Scientist: The target is an ABM domain-containing protein from Actinomycetes.

Target sequence: MFALVVKFHLIDANKAEAFDRLVAETVQAIRDHEPGTLVYATHAVEGEPLSRVFYEVYRDRAAFDEHERQPHTRRFLDRRGEFIESFRVEFLAPAAAKGLSA

Starting nanobody sequence: QVQLQESGGGLVQPGGSLRLSCAASGFTLRTAVSSWVRQAPGEGREWVSVINPETGTTYYVDSVKGRFTIARDNVKNTLYLLMDSLKSDDTAVYYCAKLIEVAYGEARRYWGQGTQVTVSS

In silico complex, binder last:
């Protein structure tokens, strides 16, 4: 498995709303087109209205590379500069799980 | 330290042209997104144009499509905004803004100080 968590800090409330709309469209396209994307879960952060945390799990690195080549992903990456003040990615190694396949 | 510095603003008549430049200094690992953003007095910030430096893919707000062109020169490490057919509604302070990777897996937004563009007859 290839997994990551990313935390976004968004510029302001209006940009956060626009980000969420773009993300909803992107997640729908992921559901429709990305069988190798096992988890793509977006989260608001309690007490931090301008923060979002995404948890992403791909079957392998090739599935992640395929996700990055998709038109909907490219659109998100090209436009994220309109919404995002900063982001930090943590790449993850599997340890123990419930809800993920072995 | 990343620093962005805009230039090329000024006073121009309607229908005129300007070229804005944004010079970047301080070394960075990678620029994820480059943008031009404008703000008129009493108005919010408007993202005018965006470029992905890896693919060259560009995006423009509808009000400037066909009139403005975002471009880059990687040799000079300079971002441009070519503005044609300027209108009084284009009057604003124009900022260069970049989302820059500052460490592996981490990116932050940097802003220039802005350059004034005034379009008046």
């Amino acid at each position: 498995m290839f997994a990551l968590v990313v935390k976004f800090h968004l510029i302001d409330a209006n940009k956060a709303e626009a980000f969420d709309r773009l993300v909803a469209e992107t997640v729908q396209a992921i559901r429709d087109h990305e069988p190798g994307t096992l988890v793509y879960a977006t989260h608001a952060v309690e007490g931090e209205p301008l923060s979002r945390v995404f948890y992403e799990v791909y079957r392998d690195r090739a599935a992640f590379d395929e996700h990055e080549r998709q038109p909907h992903t490219r659109r998100f990456l090209d436009r994220r500069g309109e919404f995002i003040e900063s982001f930090r990615v943590e790449f993850l190694a599997p340890a123990a799980a419930k809800g993920l396949s072995a | 330290q990343v620093q962005l510095q805009e230039s090329g603003g000024g006073l121009v008549q309607p229908g005129g042209s300007l070229r804005l430049s944004c010079a970047a200094s301080g070394f960075t690992l990678r620029t994820a997104v480059s943008s031009w953003v404008r703000q008129a007095p009493g108005e919010g910030r408007e993202w005018v144009s965006v470029i992905n430096p890896e693919t060259g893919t560009t995006y423009y707000v509808d009000s400037v499509k066909g009139r403005f062109t975002i471009a880059r020169d990687n040799v000079k490490n300079t971002l441009y905004l070519l503005m044609d057919s300027l209108k009084s509604d284009d009057t604003a302070v124009y900022y260069c803004a970049k989302l820059i990777e500052v460490a592996y897996g981490e990116a932050r937004r940097y802003w220039g100080q802005g350059t004034q563009v005034t379009v008046s007859s």

Colleague: Every structure and outcome here is computed, and none is measured.

Scientist: Numbering sequentially along each chain, binder Val50 in CDR2 rests against target Glu82. Following p.Val50Lys, how does binding compare with the starting design?

Colleague: It is predicted to be comparable, so the start remains the running best. Lysine adds a salt bridge to Glu82, but binder Thr57 loses contact with target Asp78, which may offset it.

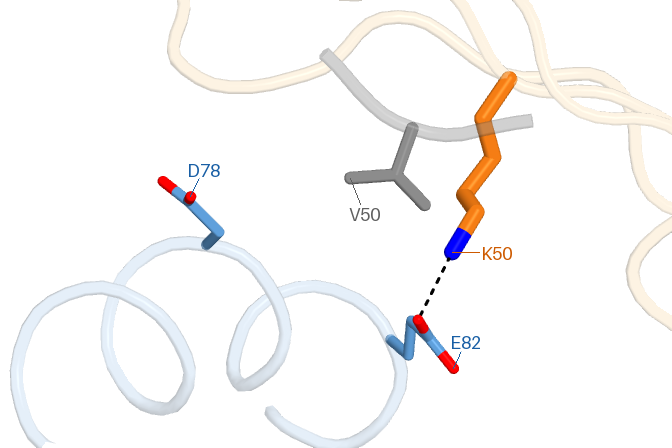
The p.Val50Lys swap, with the old side chain gray, the new one orange, and target Asp78 and Glu82 blue. Each close-up shows one of several predicted models, with close polar atoms joined by dashes; the discussion ignores those that don't recur across predictions.

Scientist: Binder Thr57, also in CDR2, touches Asp78 on a target helix. If we make p.Thr57Asn, do we lose affinity?

Colleague: No, we gain predicted affinity, and this becomes the running best. Asparagine keeps the contact and adds a hydrogen bond to Asp78, probably because its amide reaches further than threonine's hydroxyl.

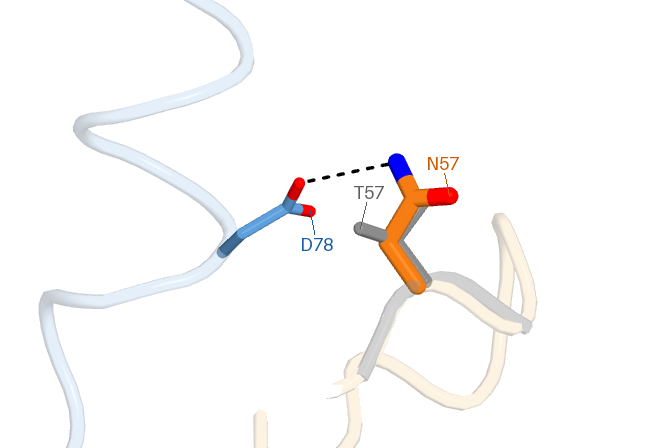
The p.Thr57Asn swap beside target Asp78.

Scientist: In CDR3, binder Arg109 lies against target Ile11 and Glu85, hydrogen-bonds to the backbone of Gly81 and Ile84, and pairs backbones with Glu85. Does p.Arg109Leu make the binder stickier?

Colleague: Yes, stickier in the prediction, and the swap carries forward. Leucine keeps the Ile11 and Glu85 contacts, backbone pairing included. The bonds to Gly81 and Ile84 go, as does binder Leu99's contact with Ile84. A moderately sized hydrophobic group may suit Ile11's surroundings better than a charge that must shed water.

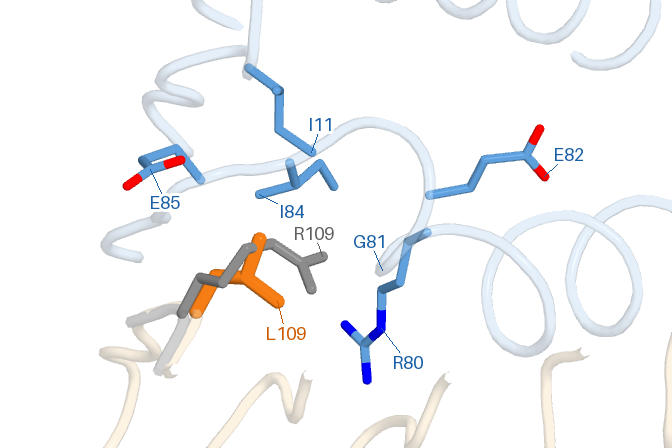
The p.Arg109Leu swap among target Ile11, Gly81, Ile84 and Glu85.

Scientist: Binder Tyr59 in CDR2 leans on target Arg79. Tell me whether the p.Tyr59Ile variant gains or loses affinity.

Colleague: Neither; predicted affinity is about unchanged, and tyrosine stays. Isoleucine also meets Arg79, suggesting that this contact needs no aromatic ring.

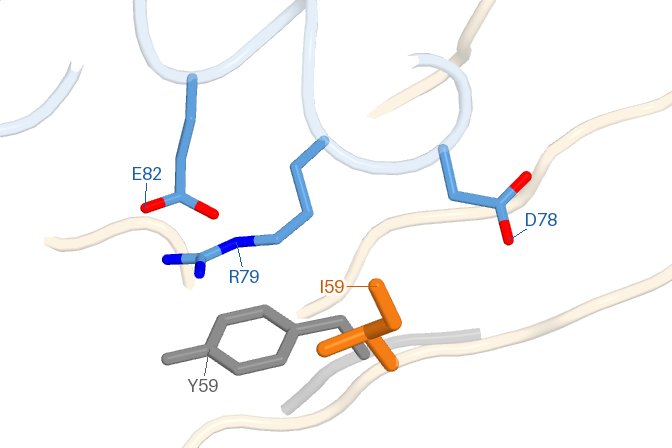
The p.Tyr59Ile swap near target Asp78, Arg79 and Glu82.

Scientist: Binder Leu109 now sits against target Ile11 and Glu85. Claim: the p.Leu109Tyr variant and the running best bind about equally. True or false?

Colleague: False; it is predicted to bind far worse, so leucine stays. No reliable bound arrangement emerges, leaving no contacts to interpret. Perhaps a broad, rigid ring cannot fit where leucine and flexible arginine can.

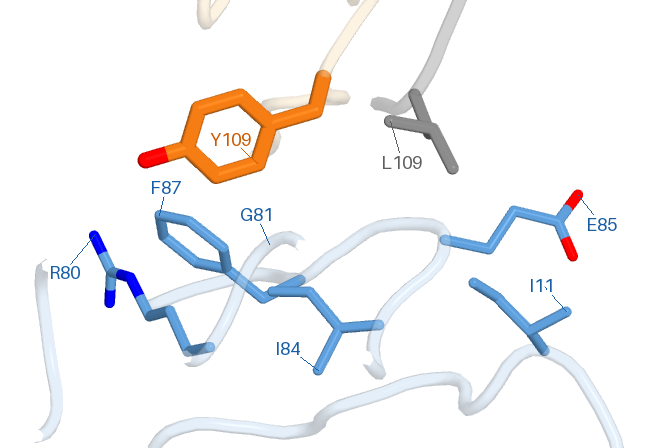
The p.Leu109Tyr swap with target Ile11, Ile84, Glu85 and Phe87.

Scientist: Back to binder Tyr59, against target Arg79. Following p.Tyr59Phe, how does binding compare with the running best?

Colleague: Modelled binding is comparable, and we keep tyrosine. Phenylalanine preserves the Arg79 contact, so the hydroxyl appears dispensable too.

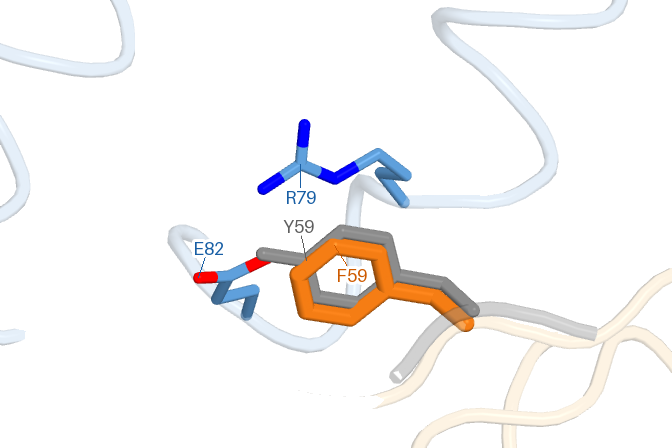
The p.Tyr59Phe swap beside target Arg79 and Glu82.

Scientist: Binder Ala32 in CDR1 only grazes target Arg80. If we make p.Ala32Leu, do we lose affinity?

Colleague: No, computed affinity rises, making this the running best. Leucine reaches both Arg80 on the target's helix and Phe87 on its strand, while binder Leu99 gains contact with target Gly81. The longer side chain probably fills space that alanine leaves empty.

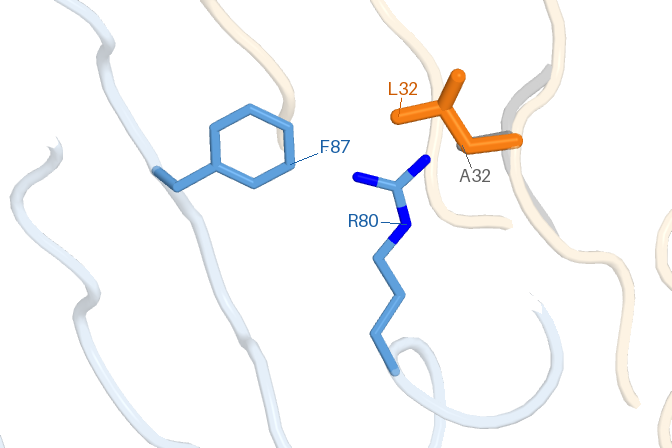
The p.Ala32Leu swap with target Arg80 and Phe87.

Scientist: With binder Leu32 touching target Arg80 and Phe87, does p.Leu32Ile make it stickier?

Colleague: No, it is predicted to be less sticky, so leucine remains. Isoleucine keeps Phe87 but loses Arg80, although binder framework residue Trp47 gains a hydrogen bond to the backbone of target Gly81. Branching nearer the backbone seems to spoil the fit, despite the identical size.

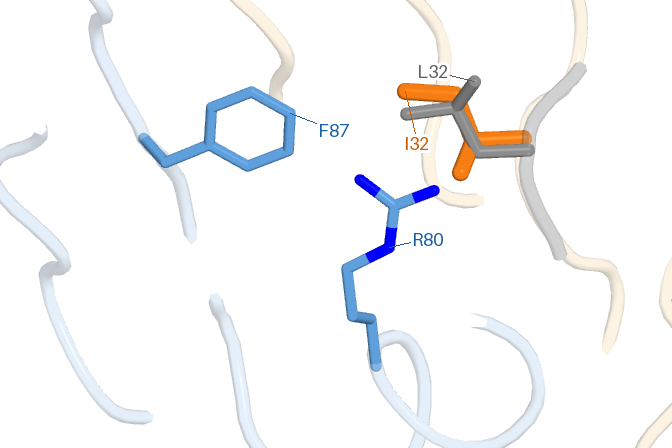
The p.Leu32Ile swap with target Arg80 and Phe87.

Scientist: Binder Glu106 in CDR3 forms a salt bridge with target Arg88. Tell me whether p.Glu106His gains or loses affinity.

Colleague: Neither; expected affinity is much the same, and glutamate stays. Histidine lies against Arg88 without the salt bridge. The charge pair may be worth little, as is common where water competes for both partners.

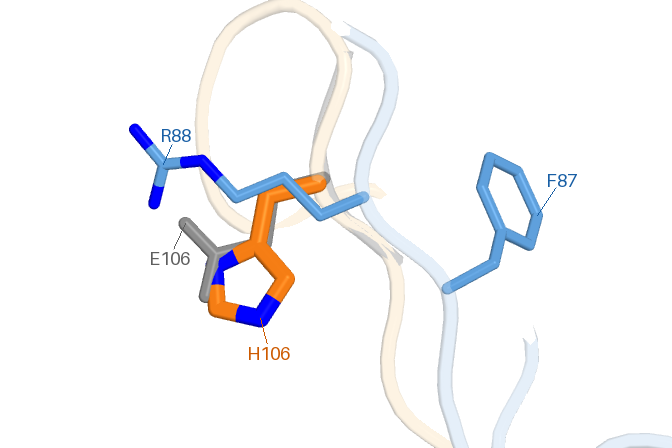
The p.Glu106His swap near target Phe87 and Arg88.

Scientist: Binder Leu99 in CDR3 contacts target Arg80 and Gly81. Claim: the p.Leu99Ile variant and the running best bind about equally. True or false?

Colleague: False; predicted binding is far worse, and we keep leucine. Isoleucine retains Gly81 but trades Arg80 for target Ile84. Binder Trp47 gains a hydrogen bond to Gly81's backbone, and binder Arg108 settles against target Ser86. Losing Arg80 may matter, as at binder position 32, but the contacts do not explain so large a drop.

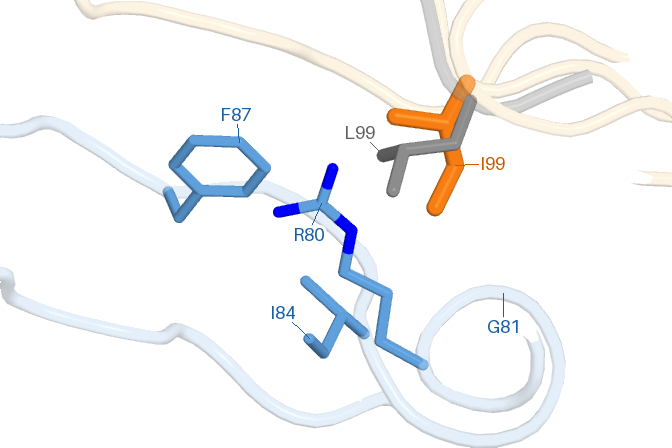
The p.Leu99Ile swap among target Arg80, Gly81, Ile84 and Phe87.

Scientist: Binder Ala107 in CDR3 nestles against target Phe87, and their backbones hydrogen-bond. Following p.Ala107Tyr, how does binding compare with the running best?

Colleague: It is modelled as worse, so alanine stays. Tyrosine keeps those interactions, while binder Trp47 gains contact with target Gly81 and binder Leu99 with Phe87. However, binder Val33 leaves Gly81, and target Asp78 loses its packing with binder Asn52 and its hydrogen bond with binder Thr55. The bulky ring may shift the binder's seat on the helix.

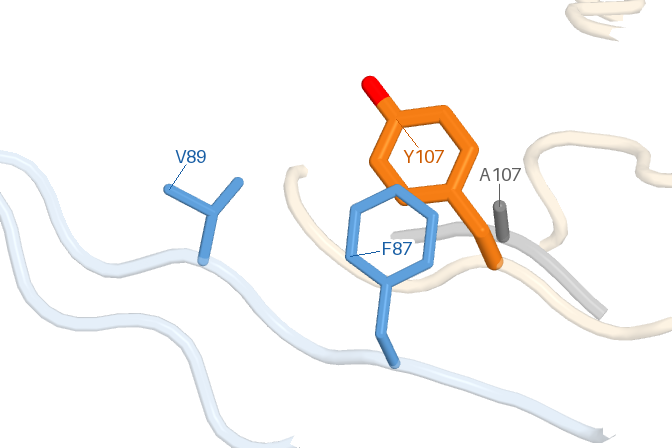
The p.Ala107Tyr swap beside target Phe87 and Val89.

Scientist: If we instead make p.Ala107Gly, at that same contact with target Phe87, do we lose affinity?

Colleague: No, predicted affinity is kept, and the running best stands. Glycine holds the backbone bond but loses the packing. Binder Leu99 now touches Phe87, possibly compensating for the missing methyl.

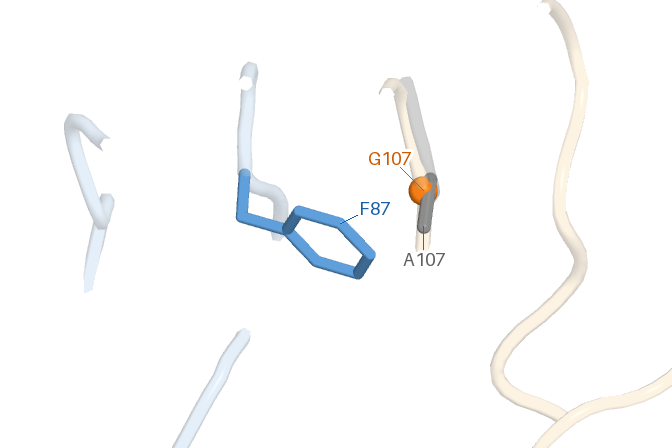
The p.Ala107Gly swap beside target Phe87.

Scientist: Binder Gly105 in CDR3 pairs backbones with target Val89. Does p.Gly105Ala make the binder stickier?

Colleague: No, about equally sticky as computed, so glycine stays. Alanine keeps the hydrogen bond and adds packing with Val89, while binder Leu99 loses target Gly81. The backbone pairing probably matters more than the methyl.

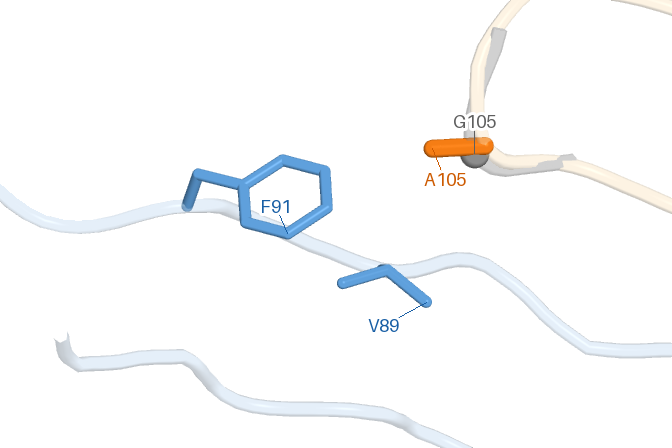
The p.Gly105Ala swap near target Val89 and Phe91.

Scientist: Binder Val50 still rests against target Glu82. Tell me whether p.Val50Tyr gains or loses affinity.

Colleague: Neither, in the prediction, and valine remains. Tyrosine touches and hydrogen-bonds to target Arg79 and Glu82, and binder Trp47 bonds to target Gly81's backbone, but binder Tyr59 loses Arg79. As with lysine, new polar contacts may merely repay what is displaced.

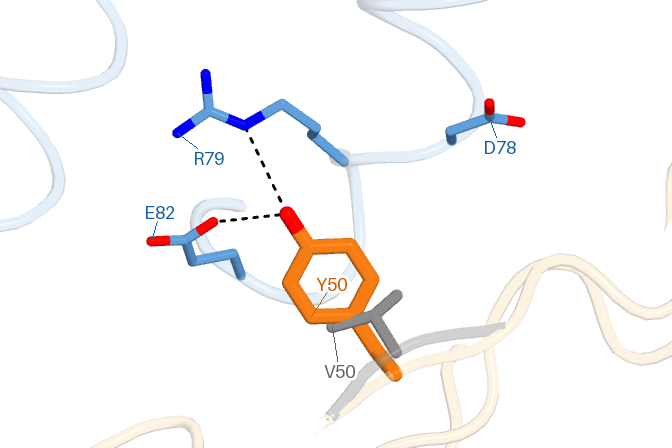
The p.Val50Tyr swap with target Asp78, Arg79 and Glu82.

Scientist: Binder Glu106 still has its salt bridge to target Arg88. Claim: the p.Glu106Leu variant and the running best bind about equally. True or false?

Colleague: True, they are predicted to bind about equally, and we keep glutamate. Leucine only brushes target Phe87 and Arg88, which again suggests that the salt bridge contributes little.

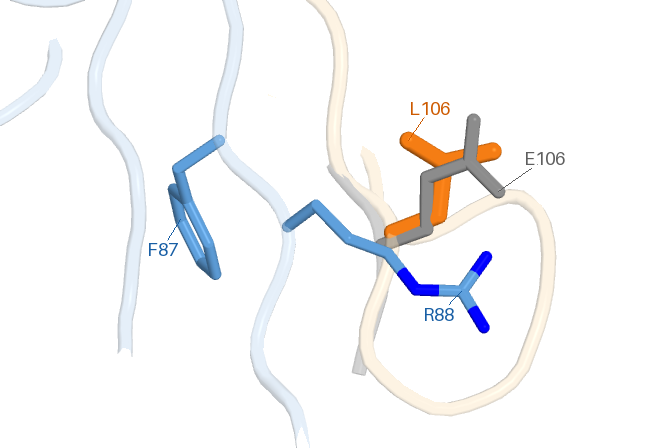
The p.Glu106Leu swap near target Phe87 and Arg88.

Scientist: Binder Arg108 in CDR3 has only faint contact with target Glu85 and Ser86. Following p.Arg108Asp, how does binding compare with the running best?

Colleague: It is predicted to be far worse, so arginine stays. The variant cannot be placed dependably on the target, and the old contacts do not explain why. Aspartate might repel Glu85 or disturb the shape of CDR3.

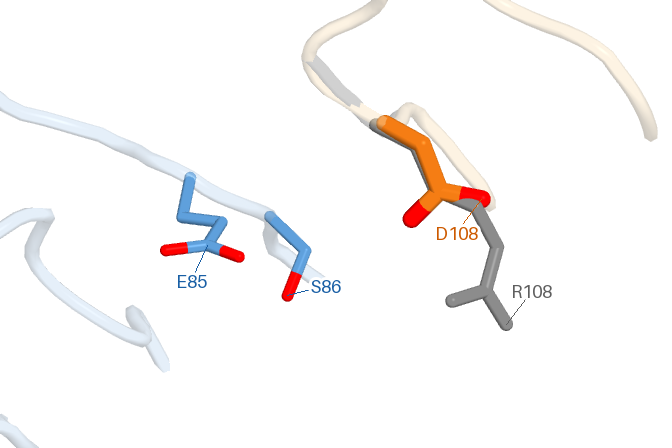
The p.Arg108Asp variant laid onto the earlier design's pose, with target Glu85 and Ser86.

Scientist: Binder Asn52 in CDR2 touches and hydrogen-bonds to target Asp78. If we make p.Asn52Trp, do we lose affinity?

Colleague: Yes, predicted affinity falls sharply, and asparagine remains. The modelled complex is too uncertain to give contacts. Tryptophan is plausibly too large to take over the small amide's bond to Asp78.

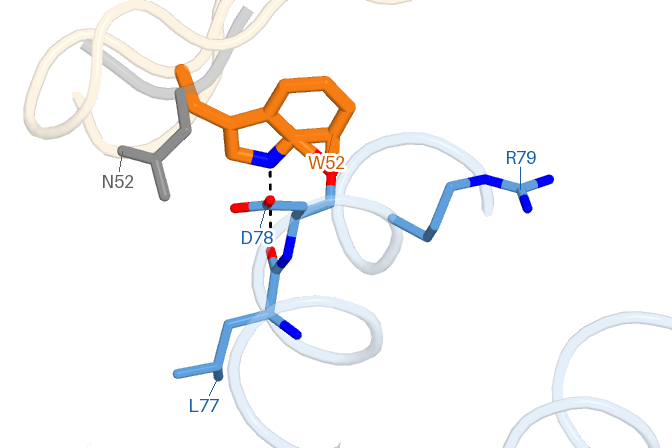
The p.Asn52Trp swap with target Leu77, Asp78 and Arg79.

Scientist: Binder Tyr104 in CDR3 lies against target Phe91. Does p.Tyr104Ser make the binder stickier?

Colleague: No, it is expected to be about equally sticky, so tyrosine stays. Serine makes no lasting contact with the target, suggesting that the aromatic contact is peripheral.

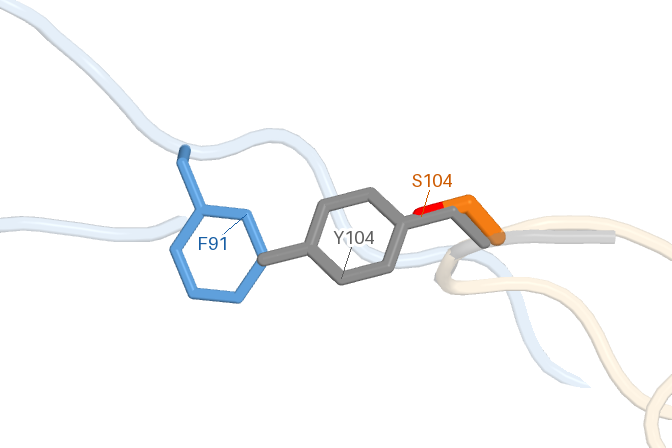
The p.Tyr104Ser swap beside target Phe91.

Scientist: Which design ranks best overall?

Colleague: The one carrying p.Thr57Asn, p.Arg109Leu and p.Ala32Leu. It is predicted to bind far better than the start, with a confidently modelled interface.

Final sequence: QVQLQESGGGLVQPGGSLRLSCAASGFTLRTLVSSWVRQAPGEGREWVSVINPETGNTYYVDSVKGRFTIARDNVKNTLYLLMDSLKSDDTAVYYCAKLIEVAYGEARLYWGQGTQVTVSS

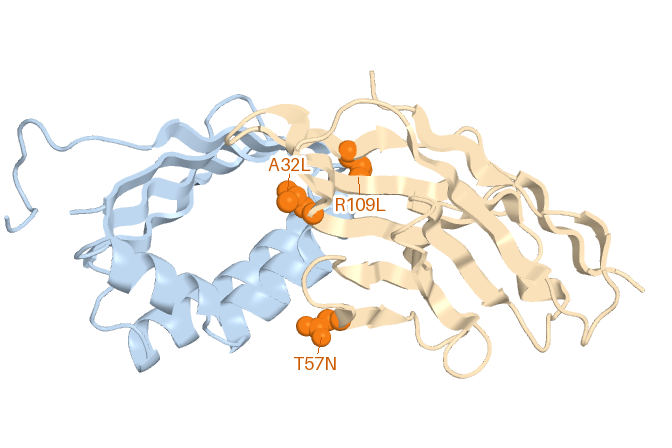
The final complex, with the target pale blue, the binder pale orange, and side chains that differ from the start as orange spheres.

Scientist: What does this target want from a binder?

Colleague: The predictions favor a CDR3 whose positions 105, 107 and 109 pair backbones with the target strand at Val89, Phe87 and Glu85. They favor leucine at binder position 109 beside target Ile11, at 32 against target Arg80 and Phe87, and at 99 against target Arg80 and Gly81. Target Asp78 suits compact hydrogen-bond donors, here binder Asn52 and Asn57, alongside the untested Thr55.

On the binder, they also favor keeping position 107 small and retaining Arg108. Positions 50, 59, 104, 105 and 106 tolerate the swaps tried without gaining from them, so extra contacts alone promise little. The predictions argue against isoleucine at 32 or 99, large aromatic rings at 52, 107 or 109, and aspartate at 108.